# Nanobody mutants against an SgcJ/EcaC family oxidoreductase

The target is an SgcJ/EcaC family oxidoreductase from Alteromonadales, and the binder is a nanobody. Both chains are numbered sequentially from their first residue.

Target sequence: MSQQEVQAKLERWASAFADLTTANICALYDDNASLWGTVSSRKRDSPELIKDYFSQIFTFEDRQVQINSSDIRIFGNVAICNGLYTLHWNKDGKTLTTSARFSIVYRKQNRGWLIVEHHSSAVPTEL

Starting nanobody: EVQLVESGGGLVQTGGSLRLSCTASGSITDFFEMGWYRQVPGTQYELVAGITYNGSTYYEDSVKGRFTISRDNAKNTLYLQMNSLKPEDTGMYYCAGILIETGLESWGQGTQVTVSS

Backbone model:
Amino acid sequence: MSQQEVQAKLERWASAFADLTTANICALYDDNASLWGTVSSRKRDSPELIKDYFSQIFTFEDRQVQINSSDIRIFGNVAICNGLYTLHWNKDGKTLTTSARFSIVYRKQNRGWLIVEHHSSAVPTEL
Amino acid sequence: EVQLVESGGGLVQTGGSLRLSCTASGSITDFFEMGWYRQVPGTQYELVAGITYNGSTYYEDSVKGRFTISRDNAKNTLYLQMNSLKPEDTGMYYCAGILIETGLESWGQGTQVTVSS
Repeated sequence: MSQQEVQAKLERWASAFADLTTANICALYDDNASLWGTVSSRKRDSPELIKDYFSQIFTFEDRQVQINSSDIRIFGNVAICNGLYTLHWNKDGKTLTTSARFSIVYRKQNRGWLIVEHHSSAVPTEL
Repeated sequence: EVQLVESGGGLVQTGGSLRLSCTASGSITDFFEMGWYRQVPGTQYELVAGITYNGSTYYEDSVKGRFTISRDNAKNTLYLQMNSLKPEDTGMYYCAGILIETGLESWGQGTQVTVSS
């Protein structure tokens, strides 16, 4: 079932966020993917730029992702996954928690779903 | 909330140099990425240079080799050294960064750079 496959890929991404190296999380992205990361204002639209983003993120210890909600819509070989996740990380001994909204677009090719677009933005505060 | 304040702008002749400074009210290490942006009034903001958390730098093609971004964590200051200035470098220069804790942007109020022929 395509929805179950896409949900599994989202969970794979969350588990890879906690890995010791960037290899597994970067492998989830298509070669033509783009990423707007939660803490970077720079579009990462190449494998090198996506790896650079995660290499900086992976200098933080105790990284974890809690998927708070997700909604998956299937459009043939493209899937759109929207939701909320909570990023946990450690900076200089202090645990930090960042709530973010995400949109991830997957494309299935050769029986595999890869991320082709990932947008993550912090939940806005009141003005 | 961390505030950013730019300084060092002014009027300079073509071929001249300026050094912009951006001082944070808190710790500059509270930012994941920081950068300098510029705008001619009525136009879009243009990223000029950025510095990542681990110290890697990035430059817009039109300024490569002429501008250098750097930071001094002990002084809570981000710098932009601008050499070989051209009239097209004229604009309002802003310091901006993304706070690690919130993922939200913080922007300074800007400093004017004017390059005359």

Structures and binding calls alike are computed, the calls resting on how the predicted interfaces scored; nothing here was measured.

## 1. I100Y

What I100Y did, basically, was reduce predicted binding, and by a large margin. I100 sits in the binder's CDR3, where it packed on the target's F60 and K91. With Y100, the model found no placement of the binder it could trust, so there were no new contacts to compare. Tyrosine is bulkier and more polar than isoleucine, which may not suit this spot. The parent stayed as it was.

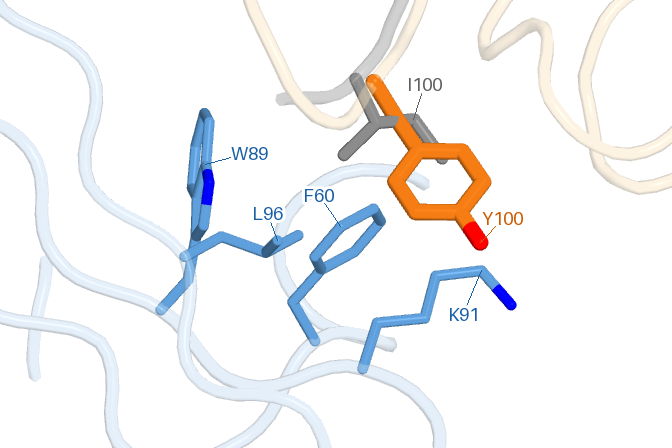
Close-up of I100Y, with the old side chain in gray, the new one in orange and target residues F60, W89, K91 and L96 in blue. In every panel, a dashed line is a polar contact in that particular model; the text follows the consensus of the predictions, so the two can differ.

## 2. F32A

Mutation: F32A. Predicted binding call: about unchanged relative to the parent, which was kept. F32, in CDR1, had packed on the target's V39, Y53, Q56, I57 and F60, and A32 held on to V39 alone. Meanwhile the binder's neighboring E33 gained hydrogen bonds to the side chain and backbone of target S41. Those new polar contacts may have made up for the lost aromatic surface.

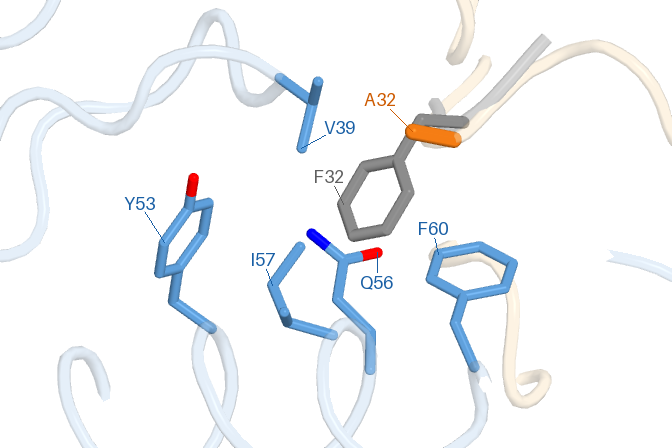
Close-up of F32A, with target residues V39, Y53, Q56, I57 and F60.

## 3. E33D, Y58E, I98V and E105R

Comment attached to E33D, Y58E, I98V and E105R: together they seemed to help predicted binding, by a wide margin, and the mutant became the parent.

In CDR1, D33 kept E33's salt bridge with target R44 and its contacts with S40, and its side chain added hydrogen bonds to S41 and to the backbones of S41 and R42. In CDR2, E58 packed on target R42 as Y58 had. In CDR3, V98 kept V39 but gave up S41, while R105 hydrogen-bonded to S41, where E105 had made no steady contact.

The whole pose shifted too. The backbones of binder T29 and F31 now hydrogen-bonded to target Q56, and T52 packed on R42. F32 left F60, Y37 lost its hydrogen bond to S41, and T52 lost its own to Q56. An acid beside R42 is a sensible charge match, but with four mutations at once, none can claim the gain.

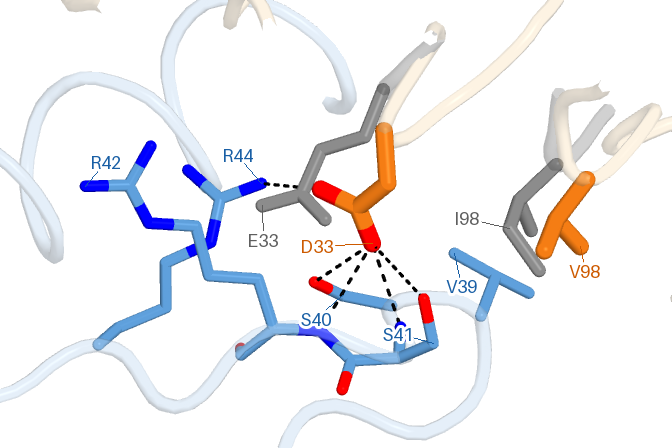
Close-up of E33D and I98V, with the old binder laid onto the new pose and target residues V39, S40, S41, R42 and R44.

## 4. D30Y, Y53L, S56T and E101I

D30Y, Y53L, S56T and E101I: predicted binding deteriorated sharply versus the parent, which stayed. In the parent, D30 (CDR1) formed a salt bridge with target K91, and E101 (CDR3) formed one with K94 while packing on L96. Binder Y53, in CDR2, packed on the target's S55, Q56 and T59, with its backbone hydrogen-bonded to D52. S56 only grazed R42 and L49. The mutant had no reliable pose, so its contacts explain nothing. Removing both acids would cost two charge pairs, a plausible part of the loss.

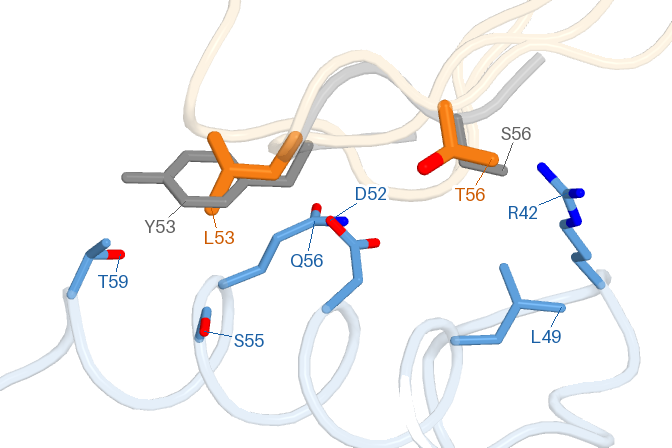
Close-up of Y53L and S56T, with target residues R42, L49, D52, S55, Q56 and T59.

## 5. F32R and Y53R

What F32R and Y53R did, basically, was reduce predicted binding, again by a lot, so the parent was kept. In the parent, F32 covered the target's V39, Y53, Q56 and I57, and binder Y53 lay against S55, Q56 and T59. The model could not place the double mutant with confidence. Arginine's charge is a poor match for nonpolar neighbors such as V39 and I57, though the two mutations were not separated.

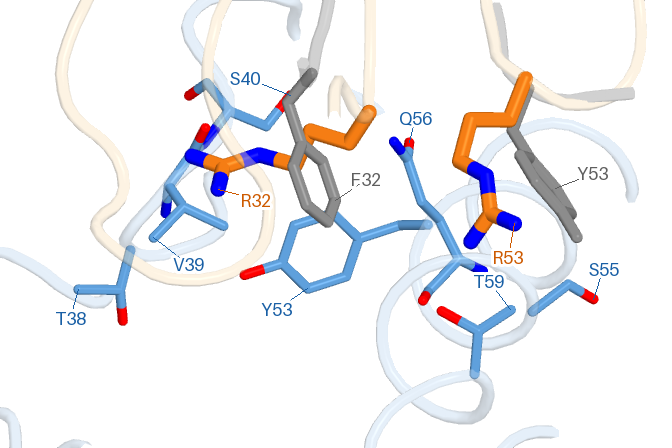
Close-up of F32R and Y53R, with the mutant laid onto the parent's pose and target residues T38, V39, S40, Y53, S55, Q56 and T59.

## 6. Y53I and T57A

Mutations: Y53I and T57A. Predicted binding call: much weakened relative to the parent, which remained in place. T57, in CDR2, had made only slight contact with target R42, whereas binder Y53 had the broader contact with the S55, Q56 and T59 stretch of a target helix. No dependable pose came back for the mutant. Isoleucine is smaller than tyrosine and lacks its ring, so it may have covered that stretch less well, but T57A was not ruled out.

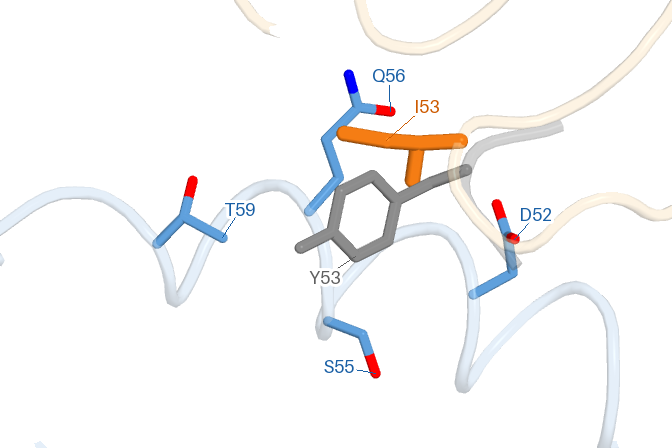
Close-up of Y53I, with the mutant laid onto the parent's pose and target residues D52, S55, Q56 and T59.

## 7. F32A

Comment attached to F32A, now tried in the newer parent: it seemed to hurt predicted binding badly, and it was dropped. A32 merely brushed the target's V39 and Q56, losing Y53 and I57. Elsewhere, the backbone hydrogen bonds from binder T29 to Q56 and from binder Y53 to D52 disappeared, as did I100's packing on V39. V98 picked up S41. The same mutation had been nearly neutral in the starting design, so the shifted pose appears to lean harder on this phenylalanine's bulk.

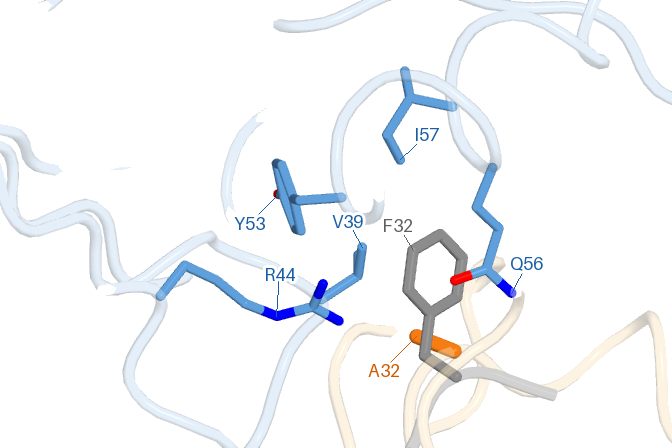
Close-up of F32A in the newer parent, with target residues V39, R44, Y53, Q56 and I57.

## 8. D33E and E58F

D33E and E58F: predicted binding deteriorated heavily versus the parent, which was retained. E33 kept the salt bridge with target R44 and most of its hydrogen bonds, losing the one to R42's backbone. F58 still packed on R42, but without a negative charge to offer it.

The pose moved as well. F32 and binder Y53 packed on target F60, and T52 hydrogen-bonded to Q56, all contacts seen in the starting design. The T29 and F31 backbone bonds to Q56 were lost, along with F32's packing on target Y53. The longer acid may not fit the better pose, though E58F could equally be to blame.

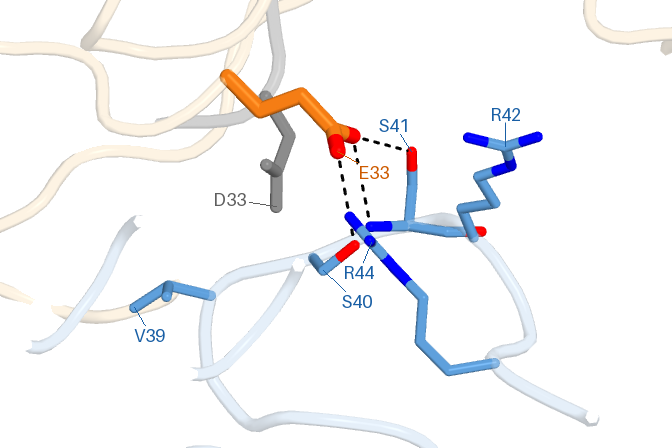
Close-up of D33E, with the old binder laid onto the new pose and target residues V39, S40, S41, R42 and R44.

## 9. F32M and D33Y

What F32M and D33Y did, basically, was reduce predicted binding by a large margin, leaving the parent in place. The parent's D33 bonded to S40, S41 and the backbone of R42, and paired its charge with target R44. Tyrosine has no negative charge to replace that pairing, a likely cost. M32 is nonpolar but not aromatic. With no trustworthy pose, the two effects could not be told apart.

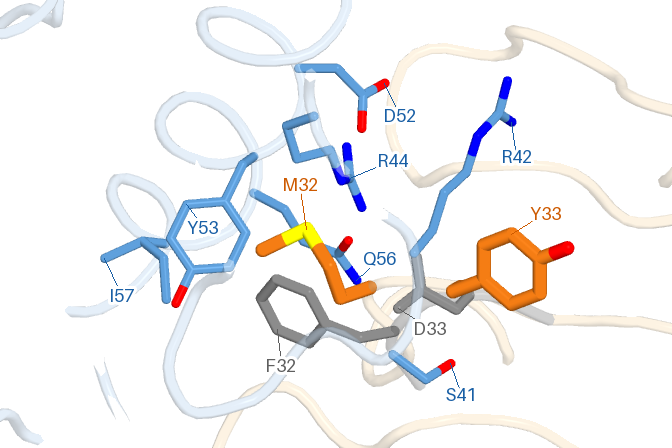
Close-up of D33Y and F32M, with the mutant laid onto the parent's pose and target residues S41, R42, R44, D52, Y53, Q56 and I57.

## 10. D30G and T52I

Mutations: D30G and T52I. Predicted binding call: far weaker relative to the parent, which was kept. G30 had no steady contact with the target, so the salt bridge with K91 was gone. I52, in CDR2, still packed on target R42 and D52, but the hydrogen bond to D52 was lost, as expected of a side chain with no polar group. F32 gained some packing on S40. Either mutation could account for the drop.

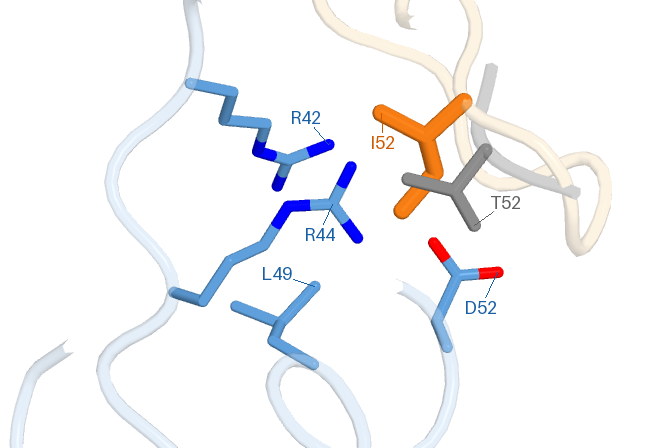
Close-up of T52I, with target residues R42, R44, L49 and D52.

## 11. Y53D, S56L, E58Y and E101I

Comment attached to Y53D, S56L, E58Y and E101I: as a set they seemed to hurt predicted binding severely, and the parent stayed. They replaced the tyrosine on the target helix, the lightly touching S56, the acid packed on R42 and the acid paired with K94. The model gave no pose worth reading. An aspartate at 53 would bring negative charge close to target D52, which may be unfavorable, but the four were never separated.

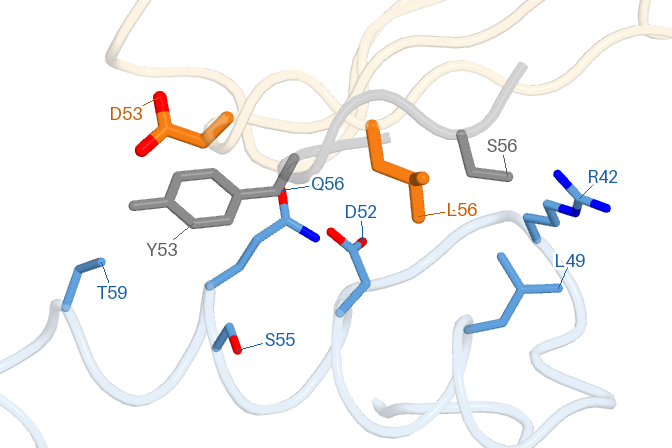
Close-up of Y53D and S56L, with target residues R42, L49, D52, S55, Q56 and T59.

## 12. D30M

D30M: predicted binding improved over the parent, and this mutant took its place. M30 gave up the salt bridge with target K91 but packed on both F60 and K91. Nearby, D33 gained packing on R42 and I100 gained L96, while E101 lost L96. As a single mutation, D30M can be credited with the gain. A flexible, nonpolar side chain seems to suit the space beside F60 better than a charge pair with K91 did.

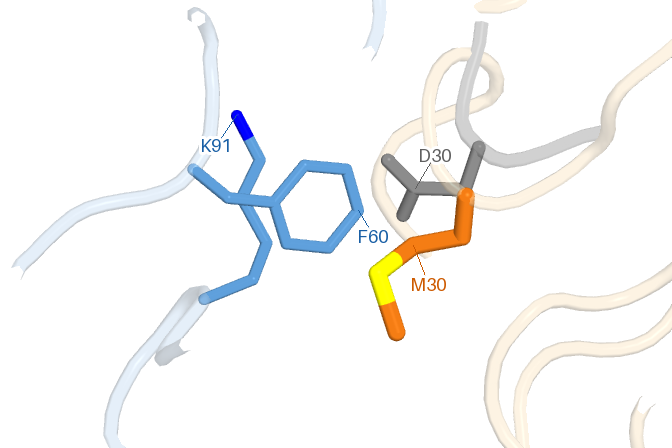
Close-up of D30M, with target residues F60 and K91.

## 13. S56D

What S56D did, basically, was leave predicted binding about as it was, so the parent was not replaced. D56 formed a salt bridge with target R42 and packed on L49, where S56 had only touched both lightly. In exchange, D33 lost its packing on R42. The new charge pair may simply have been offset by that loss.

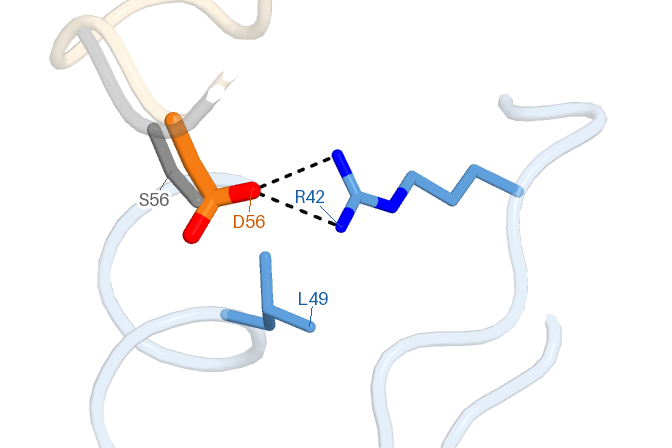
Close-up of S56D, with target residues R42 and L49.

## 14. F32E, D33Y, Y53V and S56R

Mutations: F32E, D33Y, Y53V and S56R. Predicted binding call: greatly weakened relative to the parent, which carried on. Three of the four replaced residues with broad contacts: F32 on the V39 to I57 patch, D33 on S40 to R44, and binder Y53 on the helix. No credible pose emerged. R56 would also put a positive charge near target R42, a probable clash of like charges, but its share of the loss is unknown.

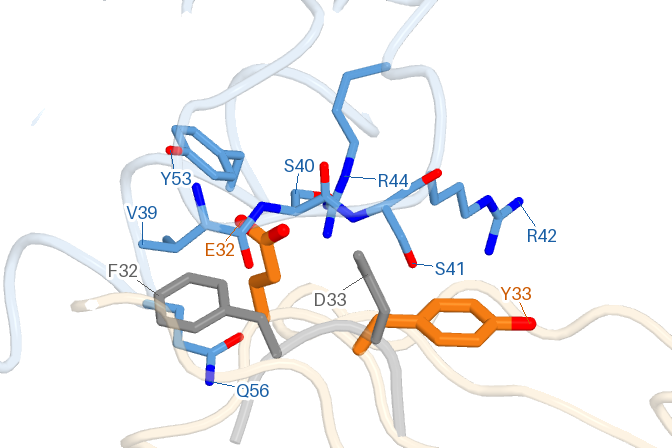
Close-up of D33Y and F32E, with the mutant laid onto the parent's pose and target residues V39, S40, S41, R42, R44, Y53 and Q56.

## 15. N54L and G103A

Comment attached to N54L and G103A: the pair seemed to help predicted binding, and the mutant became the new parent. L54, in CDR2, kept the backbone hydrogen bond to target D52 and the packing there, and added S55. A103, in CDR3, lightly touched T38, V39 and A122, where G103 had no steady contact. S56 gained a hydrogen bond to R42 and E101 regained L96, while I100 lost L96 and R105 lost its bond to S41. Both mutations add nonpolar surface, which may have helped, but neither was tested alone.

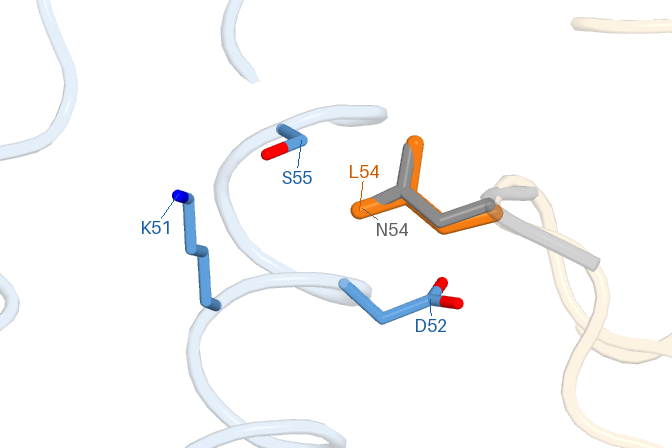
Close-up of N54L, with target residues K51, D52 and S55.

## 16. F32Y and Y53I

F32Y and Y53I: predicted binding deteriorated by a wide margin versus the parent, which was kept. Y32 did well on paper, keeping F32's contacts and adding S40 packing and a hydrogen bond to R44. I53, however, left the D52 to T59 stretch for F60, with its backbone bonded to Q56. The pose shifted, M30 traded F60 for K94, and the backbone bonds from T29 and F31 to Q56 were lost. Isoleucine may be too small to hold tyrosine's place on the helix, though F32Y was not cleared.

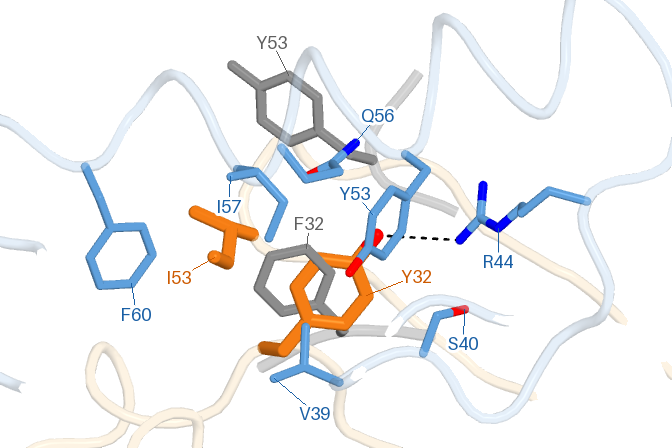
Close-up of F32Y and Y53I, with target residues V39, S40, R44, Y53, Q56, I57 and F60.

## 17. S27W, F32N, D33H and T52G

What S27W, F32N, D33H and T52G did, basically, was reduce predicted binding drastically, and the parent stayed. S27 had barely met target K91, but the other three were working residues: F32 on the nonpolar patch, D33 paired with R44, and T52 hydrogen-bonded to D52. The mutant's pose was too uncertain to interpret. Glycine has no side chain to bond with D52, one likely loss among several.

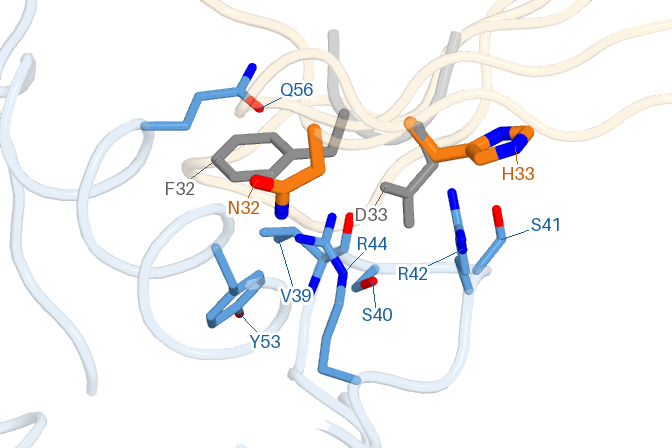
Close-up of D33H and F32N, with the mutant laid onto the parent's pose and target residues V39, S40, S41, R42, R44, Y53 and Q56.

## 18. M30Y, F32Q, L54Y and E58D

Mutations: M30Y, F32Q, L54Y and E58D. Predicted binding call: far weaker relative to the parent, which was not replaced. Y30 kept K91 and hydrogen-bonded to D92 but lost F60. Q32 bonded to Q56 and to the backbone of target Y53 but lost I57. Y54 added Q56 yet lost its backbone bond to D52, and D58 scarcely reached R42. Binder Y53 also lost its bond to D52 and its packing on S55. Polar gains seem not to have repaid the lost nonpolar contact, though the blame cannot be divided.

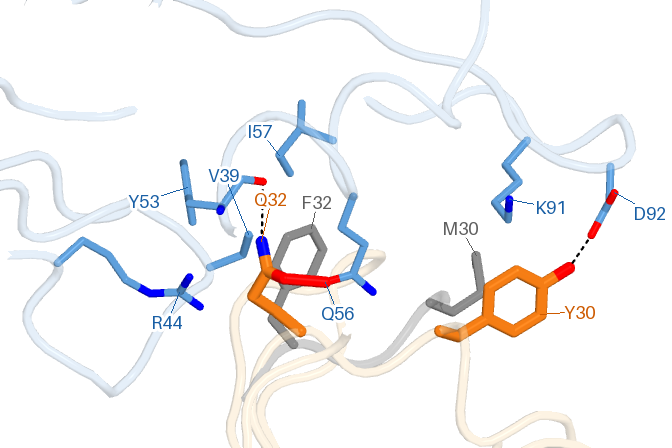
Close-up of F32Q and M30Y, with target residues V39, R44, Y53, Q56, I57, K91 and D92.

## The best design

The best design overall was the N54L and G103A mutant, built on D30M and the earlier set of four. It was predicted to bind far better than the starting nanobody.

Final nanobody: EVQLVESGGGLVQTGGSLRLSCTASGSITMFFDMGWYRQVPGTQYELVAGITYLGSTEYEDSVKGRFTISRDNAKNTLYLQMNSLKPEDTGMYYCAGVLIETALRSWGQGTQVTVSS

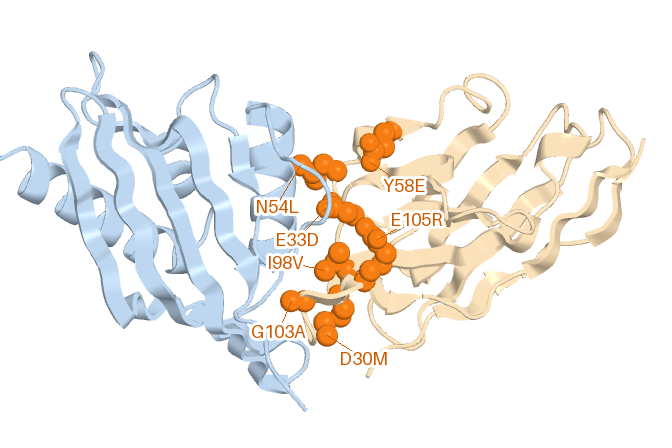
The whole final complex, with the target in pale blue, the binder in pale orange and the side chains that differ from the start as orange spheres.

## What this target wants from a binder

The predictions favor a nonpolar, aromatic side chain at 32, over the target's V39, Y53, Q56 and I57. Phenylalanine is the safest choice: alanine was tolerated in the first pose but costly in the later one, and every other replacement came in a losing combination.

At 33 they favor a short acid, facing S40 to R44. Glutamate, tyrosine and histidine all appeared in losing sets, never alone. At 53, tyrosine on the D52 to T59 helix stretch looks important, since leucine, arginine, isoleucine, aspartate and valine all went with large losses, though always beside other mutations.

Position 30 favors methionine against F60 and K91, the clearest single gain. Isoleucine at 100 should not become tyrosine. Keeping threonine at 52 for D52, and glutamate at 58 for R42 and at 101 for K94, is also favored, with less certainty because their replacements were never tested alone. Leucine at 54 is promising but unseparated from alanine at 103. Position 56 looks more forgiving, as serine and aspartate came out about equal.

What to avoid, on these predictions, is charge over the V39 and I57 patch, loss of the acids facing R44 and K94, and trading broad nonpolar contact for a few new hydrogen bonds.